Mutating a nanobody against a helical site on FlgN

A shallow, partly greasy helical surface poses an awkward chemical problem: a binder has to cover nonpolar side chains while finding partners for the polar groups among them. This site, on the FlgN protein from Eubacteriales, mixed phenylalanine, leucine and proline with serine, threonine and charged residues. Both the structures and the effects of the mutations came from calculation, with nothing measured in the lab.

Target sequence: MDNQNGTTDLLEEFAASIEQLAHTIEGIARLEEEKAETASLGYHDRMDGILKREQVYILKLRGLEQKRLRLAEAMGWKGLTFRQILSQSTPEQAGRLSPLFTGLDSQIKHLREVKDTAERMIQVRLREFNMILSNTTGGGCDENGVPVKGPSSFFHDRYV

Starting nanobody: QVQLQESGGGLVQAGGSLKLSCTASGLTISDYNVGWFRQIARKKREFVASINSDDGSTNYLDSVKGRFIISRDDAKNTLYLQMNSLKPEDTAVYYCAAWGVTDRGGRYKLTVYWGQGTQVTVSS

This is the structural model for those sequences.
């Protein structure tokens, strides 16, 4: 075991993963807006480029979520929601993480609003969109007992 | 108005014991995470011990495990720190704290209340 600075380094790595998730989700939301505009204006030839960029964001999001899960486990927070993590945190940890969790929650809500708009305008494939947010079959933030173990189910637990 | 009032500090010989108390008014301590922190001169305030509000679990700084015991009495709205086998290194101002996080639609807000501190001095 190296030193007592290892726990502080893990907290900062975890915080960075939350920031990177929020940034990536913001980028996905912008891409969804571009996709809806492209479809509504009839620029169908541009859609292939947009979908290729979407795949890059999806892969990045999956990698960041795996990183977050590993870091959460290293901190002793395996399977905990944001609320549960904060309830077990010291004031210093909670002070560091509360605004980051708030920021990520805000970006997730914004993406959901954009996704709902895109579904009305361009009939975006729901399965691909759910891979960005979760593997859930669409239970929403306040649903319990969603059977699928996916990012949506995990995000649902963080909000409750 | 919320107040946390510490008591029980003082001068004690190495190897001795002290019991700190922190009585809260304006809040119910069982609704909050509660704990003890200490500040050694010219250093950052450091965590000593806590009780989590959600499950009652306790946490301790490694250097005090086995020597310090945190407890609370909800009927008296009072937090305690029993300090045994005291060492000169334990000399510090000890602060009581209560903190919690509220969640309003994904907006997480930390609230922290601190006591005024009580001096503990361990002489060799």
């Amino acid at each position: 075991m190296d030193n007592q600075n290892g726990t502080t380094d893990l907290l900062e790595e975890f915080a960075a993963s939350i920031e990177q998730l929020a940034h990536t989700i913001e980028g996905i939301a912008r891409l969804e807006e571009e996709k809806a505009e492209t479809a509504s204006l009839g620029y169908h030839d541009r859609m292939d480029g947009i979908l290729k960029r979407e795949q890059v964001y999806i892969l990045k999001l999956r990698g960041l979520e795996q990183k977050r899960l590993r870091l959460a486990e290293a901190m002793g927070w395996k399977g905990l929601t944001f609320r549960q993590i904060l309830s077990q945190s010291t004031p210093e940890q909670a002070g560091r993480l509360s605004p980051l969790f708030t920021g990520l929650d805000s970006q997730i809500k914004h993406l959901r609003e954009v996704k709902d708009t895109a579904e009305r305008m361009i009939q975006v494939r729901l399965r691909e969109f759910n891979m960005i947010l979760s593997n859930t079959t669409g239970g929403g933030c306040d649903e319990n007992g969603v059977p699928v173990k996916g990012p949506s189910s995990f995000f649902h637990d963080r909000y409750v | 108005q919320v107040q946390l009032q510490e008591s029980g500090g003082g001068l004690v010989q190495a190897g001795g014991s002290l019991k700190l108390s922190c009585t809260a008014s304006g809040l119910t301590i069982s609704d909050y995470n509660v704990g003890w922190f200490r500040q050694i001169a010219r250093k950052k305030r450091e965590f000593v011990a806590s009780i989590n509000s959600d499950d009652g679990s306790t946490n301790y700084l490694d250097s005090v495990k086995g020597r310090f015991i945190i407890s609370r009495d909800d009927a008296k709205n009072t937090l305690y720190l029993q300090m045994n086998s005291l060492k000169p290194e334990d000399t510090a101002v000890y602060y009581c704290a209560a903190w919690g996080v509220t969640d309003r639609g994904g907006r997480y807000k930390l609230t922290v209340y601190w006591g005024q501190g009580t001096q503990v001095t361990v002489s060799s």

Numbering is sequential along each chain, without an antibody scheme. Each mutant was built on and compared with the best design so far, called the reference. Mutated positions always belong to the nanobody.

The first mutant combined Asp103Glu, Gly105Ala and Val112Ile in CDR3. Asp103 had a salt bridge with target Arg83, Gly105 a backbone hydrogen bond to target Lys109, and Val112 rested on target Pro91. The result was a large predicted loss, with no reliable binding pose. All three side chains grew, so crowding was plausible, but no single one could be blamed.

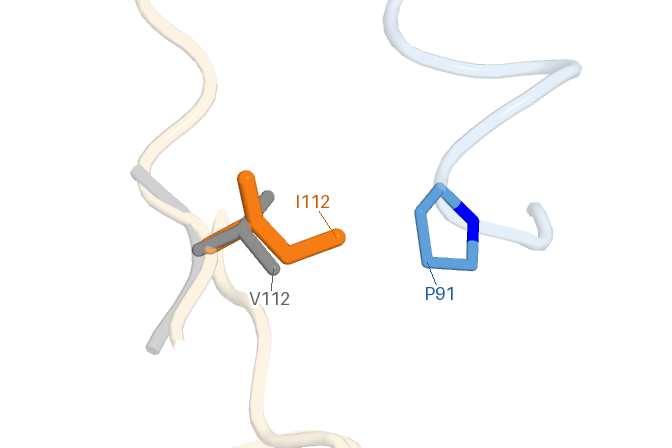
Val112Ile beside target Pro91, with the old side chain gray, the new one orange and target residues blue. Dashes in these pictures mark polar contacts in a single prediction; the discussion ignores those that don't recur across predictions.

Asp54Glu came with Tyr108Ser. Asp54, in CDR2, hydrogen-bonded to target Ser87. Tyr108, in CDR3, lay against the target's Phe82, Arg83, Leu86, Ser98, Phe101 and Thr102, and hydrogen-bonded to target Asp105 and, through backbone, Thr102. This pair was expected to reduce affinity sharply. No dependable pose emerged, perhaps because serine could cover little of the patch under the ring.

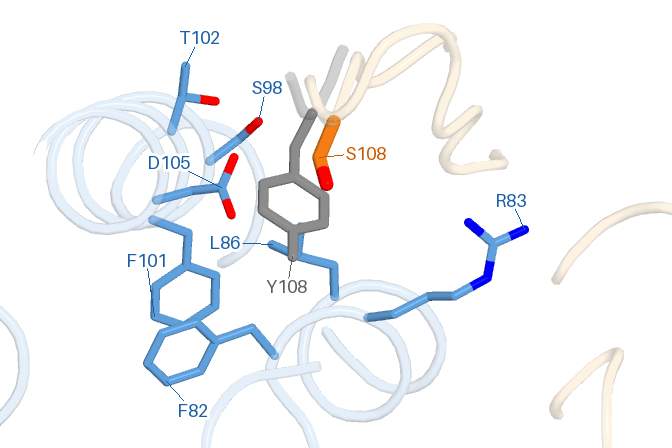
Tyr108Ser among target Phe82, Arg83, Leu86, Ser98, Phe101, Thr102 and Asp105.

Asp54His and Trp99Leu changed that Ser87 partner and a CDR3 tryptophan that lay on target Thr90 and Pro91, hydrogen-bonding to the backbone of target Ser89. A large predicted loss followed, and the model could not place the nanobody with confidence. Leucine lacks both the flat ring and its NH donor, which may have mattered.

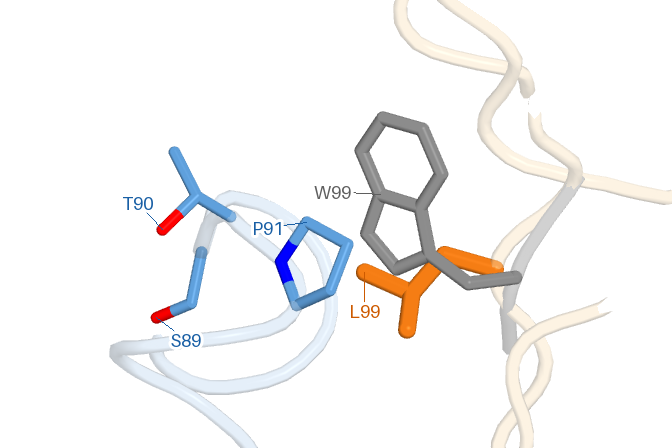
Trp99Leu, overlaid on the reference pose, with target Ser89, Thr90 and Pro91.

Val101Ala, Tyr108Phe and Leu110Tyr altered the central tyrosine and two other CDR3 residues: Val101 touched target Leu86, and Leu110 touched target Pro91 and Ala94. Affinity was expected to fall steeply, and the pose was uncertain. Phenylalanine kept the ring, but with two other packing residues resized, this said little about the hydroxyl.

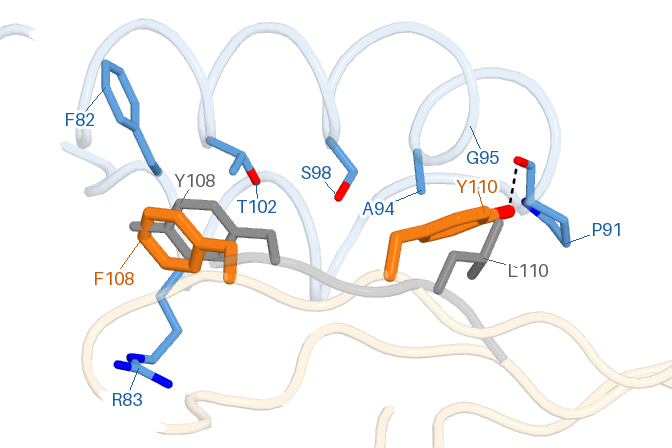
Tyr108Phe and Leu110Tyr near target Phe82, Arg83, Pro91, Ala94, Gly95, Ser98 and Thr102.

Gly106Thr and Tyr108Leu replaced the tyrosine and a CDR3 glycine that only grazed target Phe101, Thr102 and Asp105. The predicted loss was large, with no trustworthy complex. Leucine may have fitted the aromatic patch poorly, or branched threonine may have strained the loop.

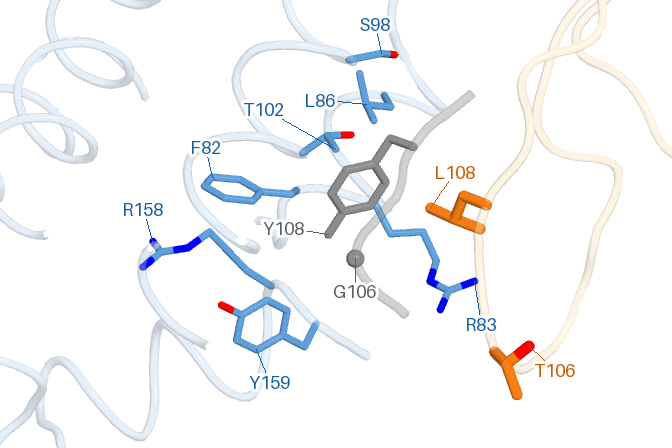
Tyr108Leu and Gly106Thr, overlaid on the reference pose, with target residues including Phe82, Leu86 and Thr102.

In Arg107Lys with Tyr108Val, the tyrosine changed along with its neighbor, which leaned on target Thr102. These were expected to reduce affinity greatly, and the binding mode was unresolved. Lysine preserved the charge, making the much smaller valine the likelier culprit.

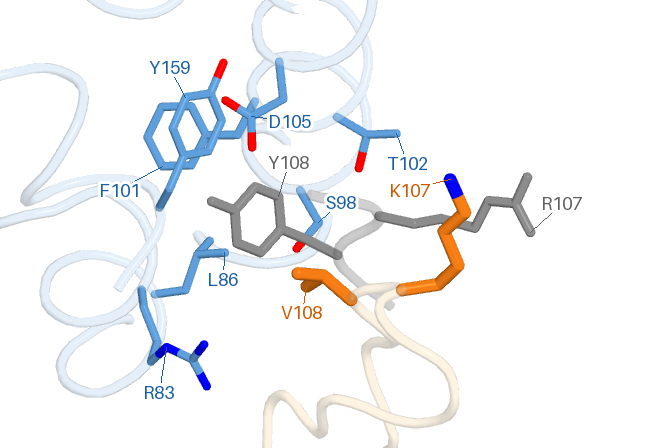
Tyr108Val and Arg107Lys, overlaid on the reference pose, with target residues including Leu86, Phe101 and Thr102.

Val101Pro, Gly105Tyr and Gly106Ala changed the contact with target Leu86 and both glycines, including the one bonded to target Lys109. This brought a large predicted loss and no convincing pose. Glycine allows backbone angles that other residues resist, so losing two while adding a proline could have reshaped the loop.

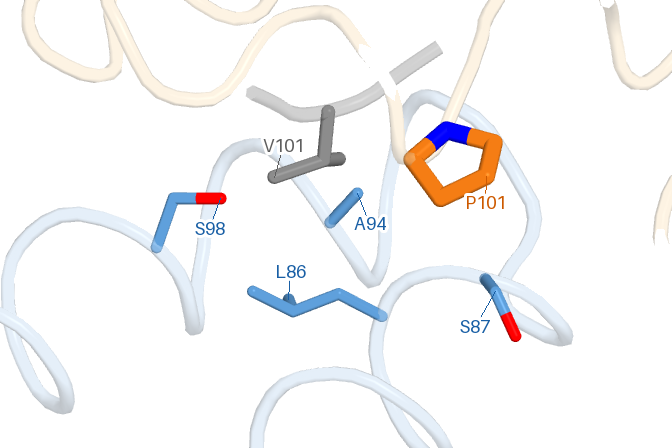
Val101Pro, overlaid on the reference pose, near target Leu86, Ser87, Ala94 and Ser98.

Gly105Ser and Leu110Ala acted on the Lys109 partner and the leucine over target Pro91 and Ala94. The mutant was expected to reduce affinity severely. Without a reliable pose, lost nonpolar coverage and an altered turn both remained possible causes.

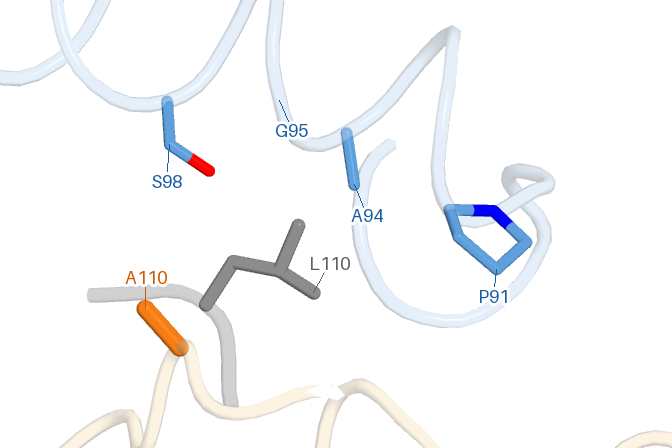
Leu110Ala, overlaid on the reference pose, near target Pro91, Ala94, Gly95 and Ser98.

Val101Tyr and Gly106His put rings in place of the valine on target Leu86 and the glycine skimming target Phe101, Thr102 and Asp105. The calculation gave a large predicted loss and no settled placement. There may have been too little room for either ring.

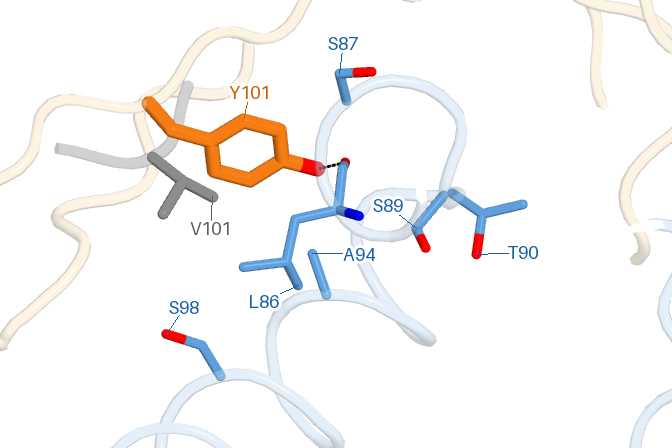
Val101Tyr near target Leu86, Ser87, Ser89, Thr90, Ala94 and Ser98.

Gly100Lys changed a CDR3 residue that had no persistent contact with the target. It was expected to enhance affinity, and became the reference. The lysine made no lasting contact either, but the nanobody's Asn52 gained a hydrogen bond to the backbone of target Ser87. The effect was presumably indirect, perhaps a shift in how the loops sat.

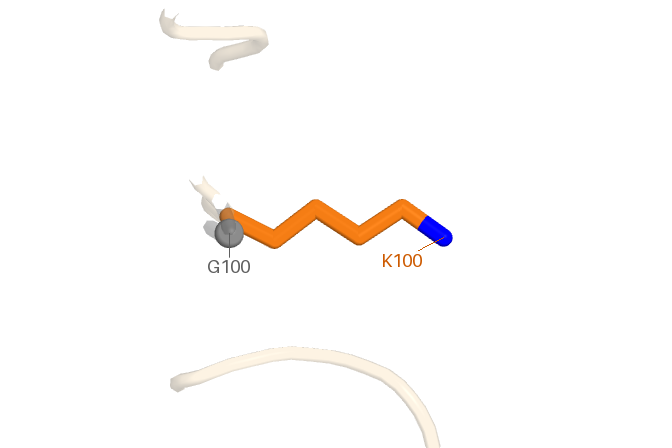
Gly100Lys, with no target residue close enough to be drawn.

Arg104Tyr and Arg107His replaced two CDR3 arginines, the first without a steady partner and the second against target Thr102. The predicted gain made this the new reference. Tyr104 found no steady partner and His107 kept the Thr102 contact, so the contacts did not explain it. Less positive charge near target Arg83 and Lys109 might have helped.

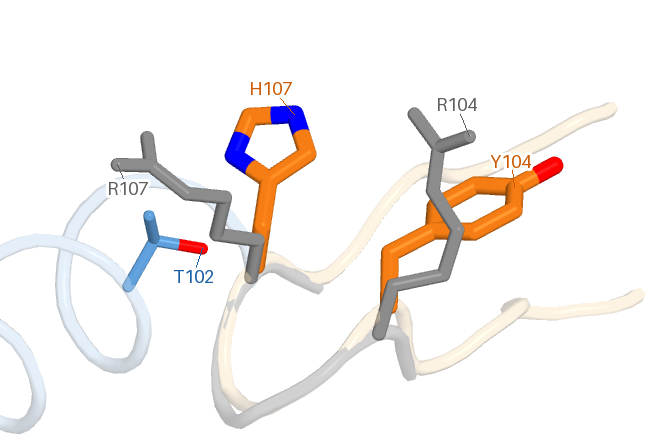
Arg107His and Arg104Tyr with target Thr102.

Val101Tyr was then paired with Gly105Ala, at the residues touching target Leu86 and Lys109, respectively. Here the predicted loss was large, and no credible pose was found. Both mutations had appeared in earlier losses but never alone, so crowding at 101 and strain at 105 could not be separated.

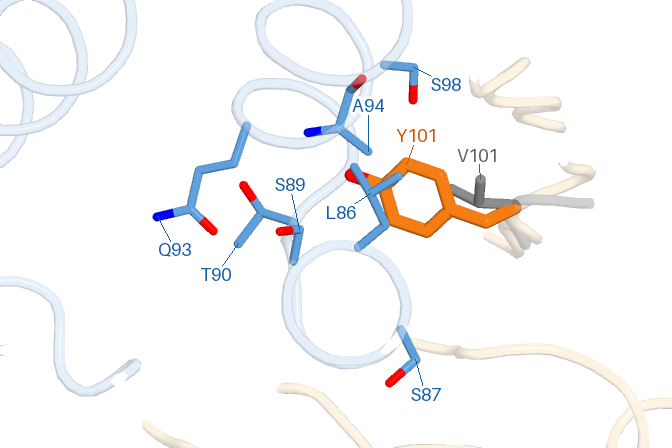
Val101Tyr, overlaid on the reference pose, with target residues including Leu86, Ala94 and Ser98.

Ser53Lys in CDR2 accompanied Thr102Asp and Val112Ala in CDR3. Of the old residues, only Val112 had a steady contact, with target Pro91. Together they were expected to enhance affinity, and all three were carried forward. None of the new residues touched the target consistently. The valine contact was evidently dispensable in this combination, but the source of the gain was unclear.

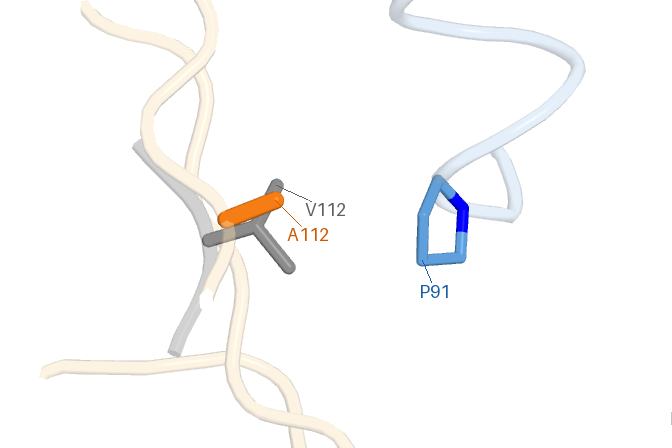
Val112Ala beside target Pro91.

Val101Ile and Gly106Asn enlarged the valine on target Leu86 and the glycine now brushing target Phe101, Thr102, Asp105 and Lys109. The outcome was a large predicted loss. Ile101 kept Leu86 and also reached target Ala94, but Asn106 only grazed target Thr102, and the backbone hydrogen bond from the nanobody's Gly105 to Lys109 disappeared. This suggested a displaced turn, for which the extra packing did not compensate.

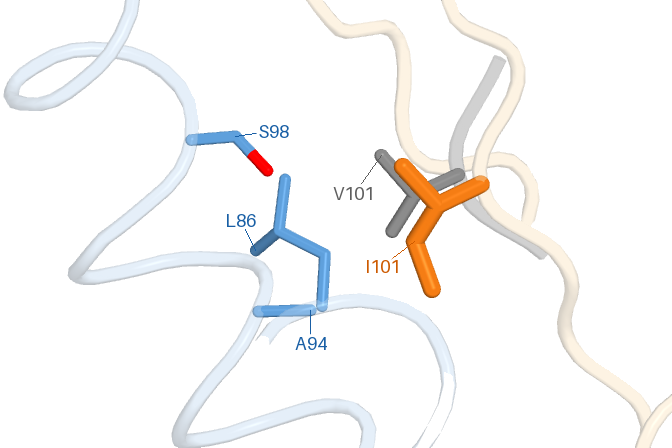
Val101Ile with target Leu86, Ala94 and Ser98.

Leu110Val shortened a side chain that, in this reference, packed only against target Ala94. On its own, it was expected to reduce affinity greatly. Valine still touched Ala94, so the contacts gave no explanation. Its shorter reach or its branching next to the backbone may have spoiled the fit.

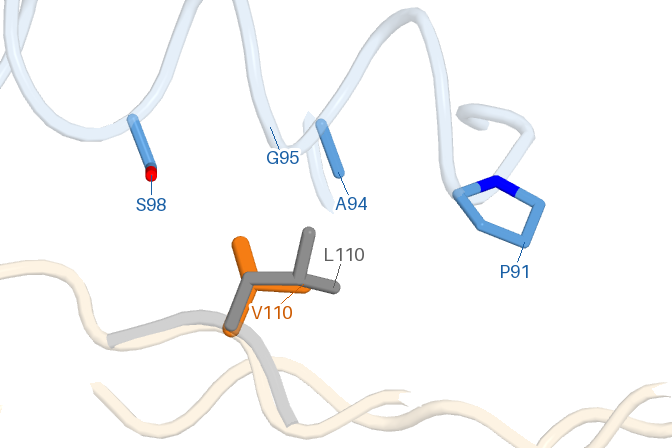
Leu110Val near target Pro91, Ala94, Gly95 and Ser98.

The best design overall therefore carried Ser53Lys, Gly100Lys, Thr102Asp, Arg104Tyr, Arg107His and Val112Ala. It showed a large predicted gain over the start, with a confidently modelled interface.

Final nanobody: QVQLQESGGGLVQAGGSLKLSCTASGLTISDYNVGWFRQIARKKREFVASINKDDGSTNYLDSVKGRFIISRDDAKNTLYLQMNSLKPEDTAVYYCAAWKVDDYGGHYKLTAYWGQGTQVTVSS

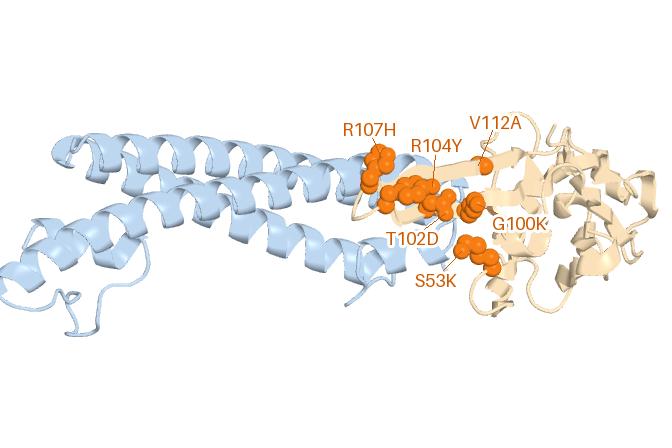
The final complex, with the target pale blue, the nanobody pale orange and the mutated side chains as orange spheres.

For this target, the predictions favored a large aromatic at nanobody position 108, where tyrosine covered target Phe82, Leu86, Ser98, Phe101 and Thr102, and tryptophan at 99 over the target's Ser89 to Pro91 stretch, which the framework's Phe37 and Trp114 also helped cover. They favored aliphatic side chains of the original size: valine at 101 against target Leu86 and leucine at 110 against target Ala94. The polar anchors were the nanobody's Asp103, Asn52 and Gly105, paired with target Arg83, the Ser87 backbone and Lys109, respectively.

The predictions argued against shrinking the aromatics, resizing 101 or 110, and adding side chains at glycines 105 and 106, although only Leu110Val was tested alone among these. The predicted gains came mostly from positions with little direct contact, while the core residues stayed as they were.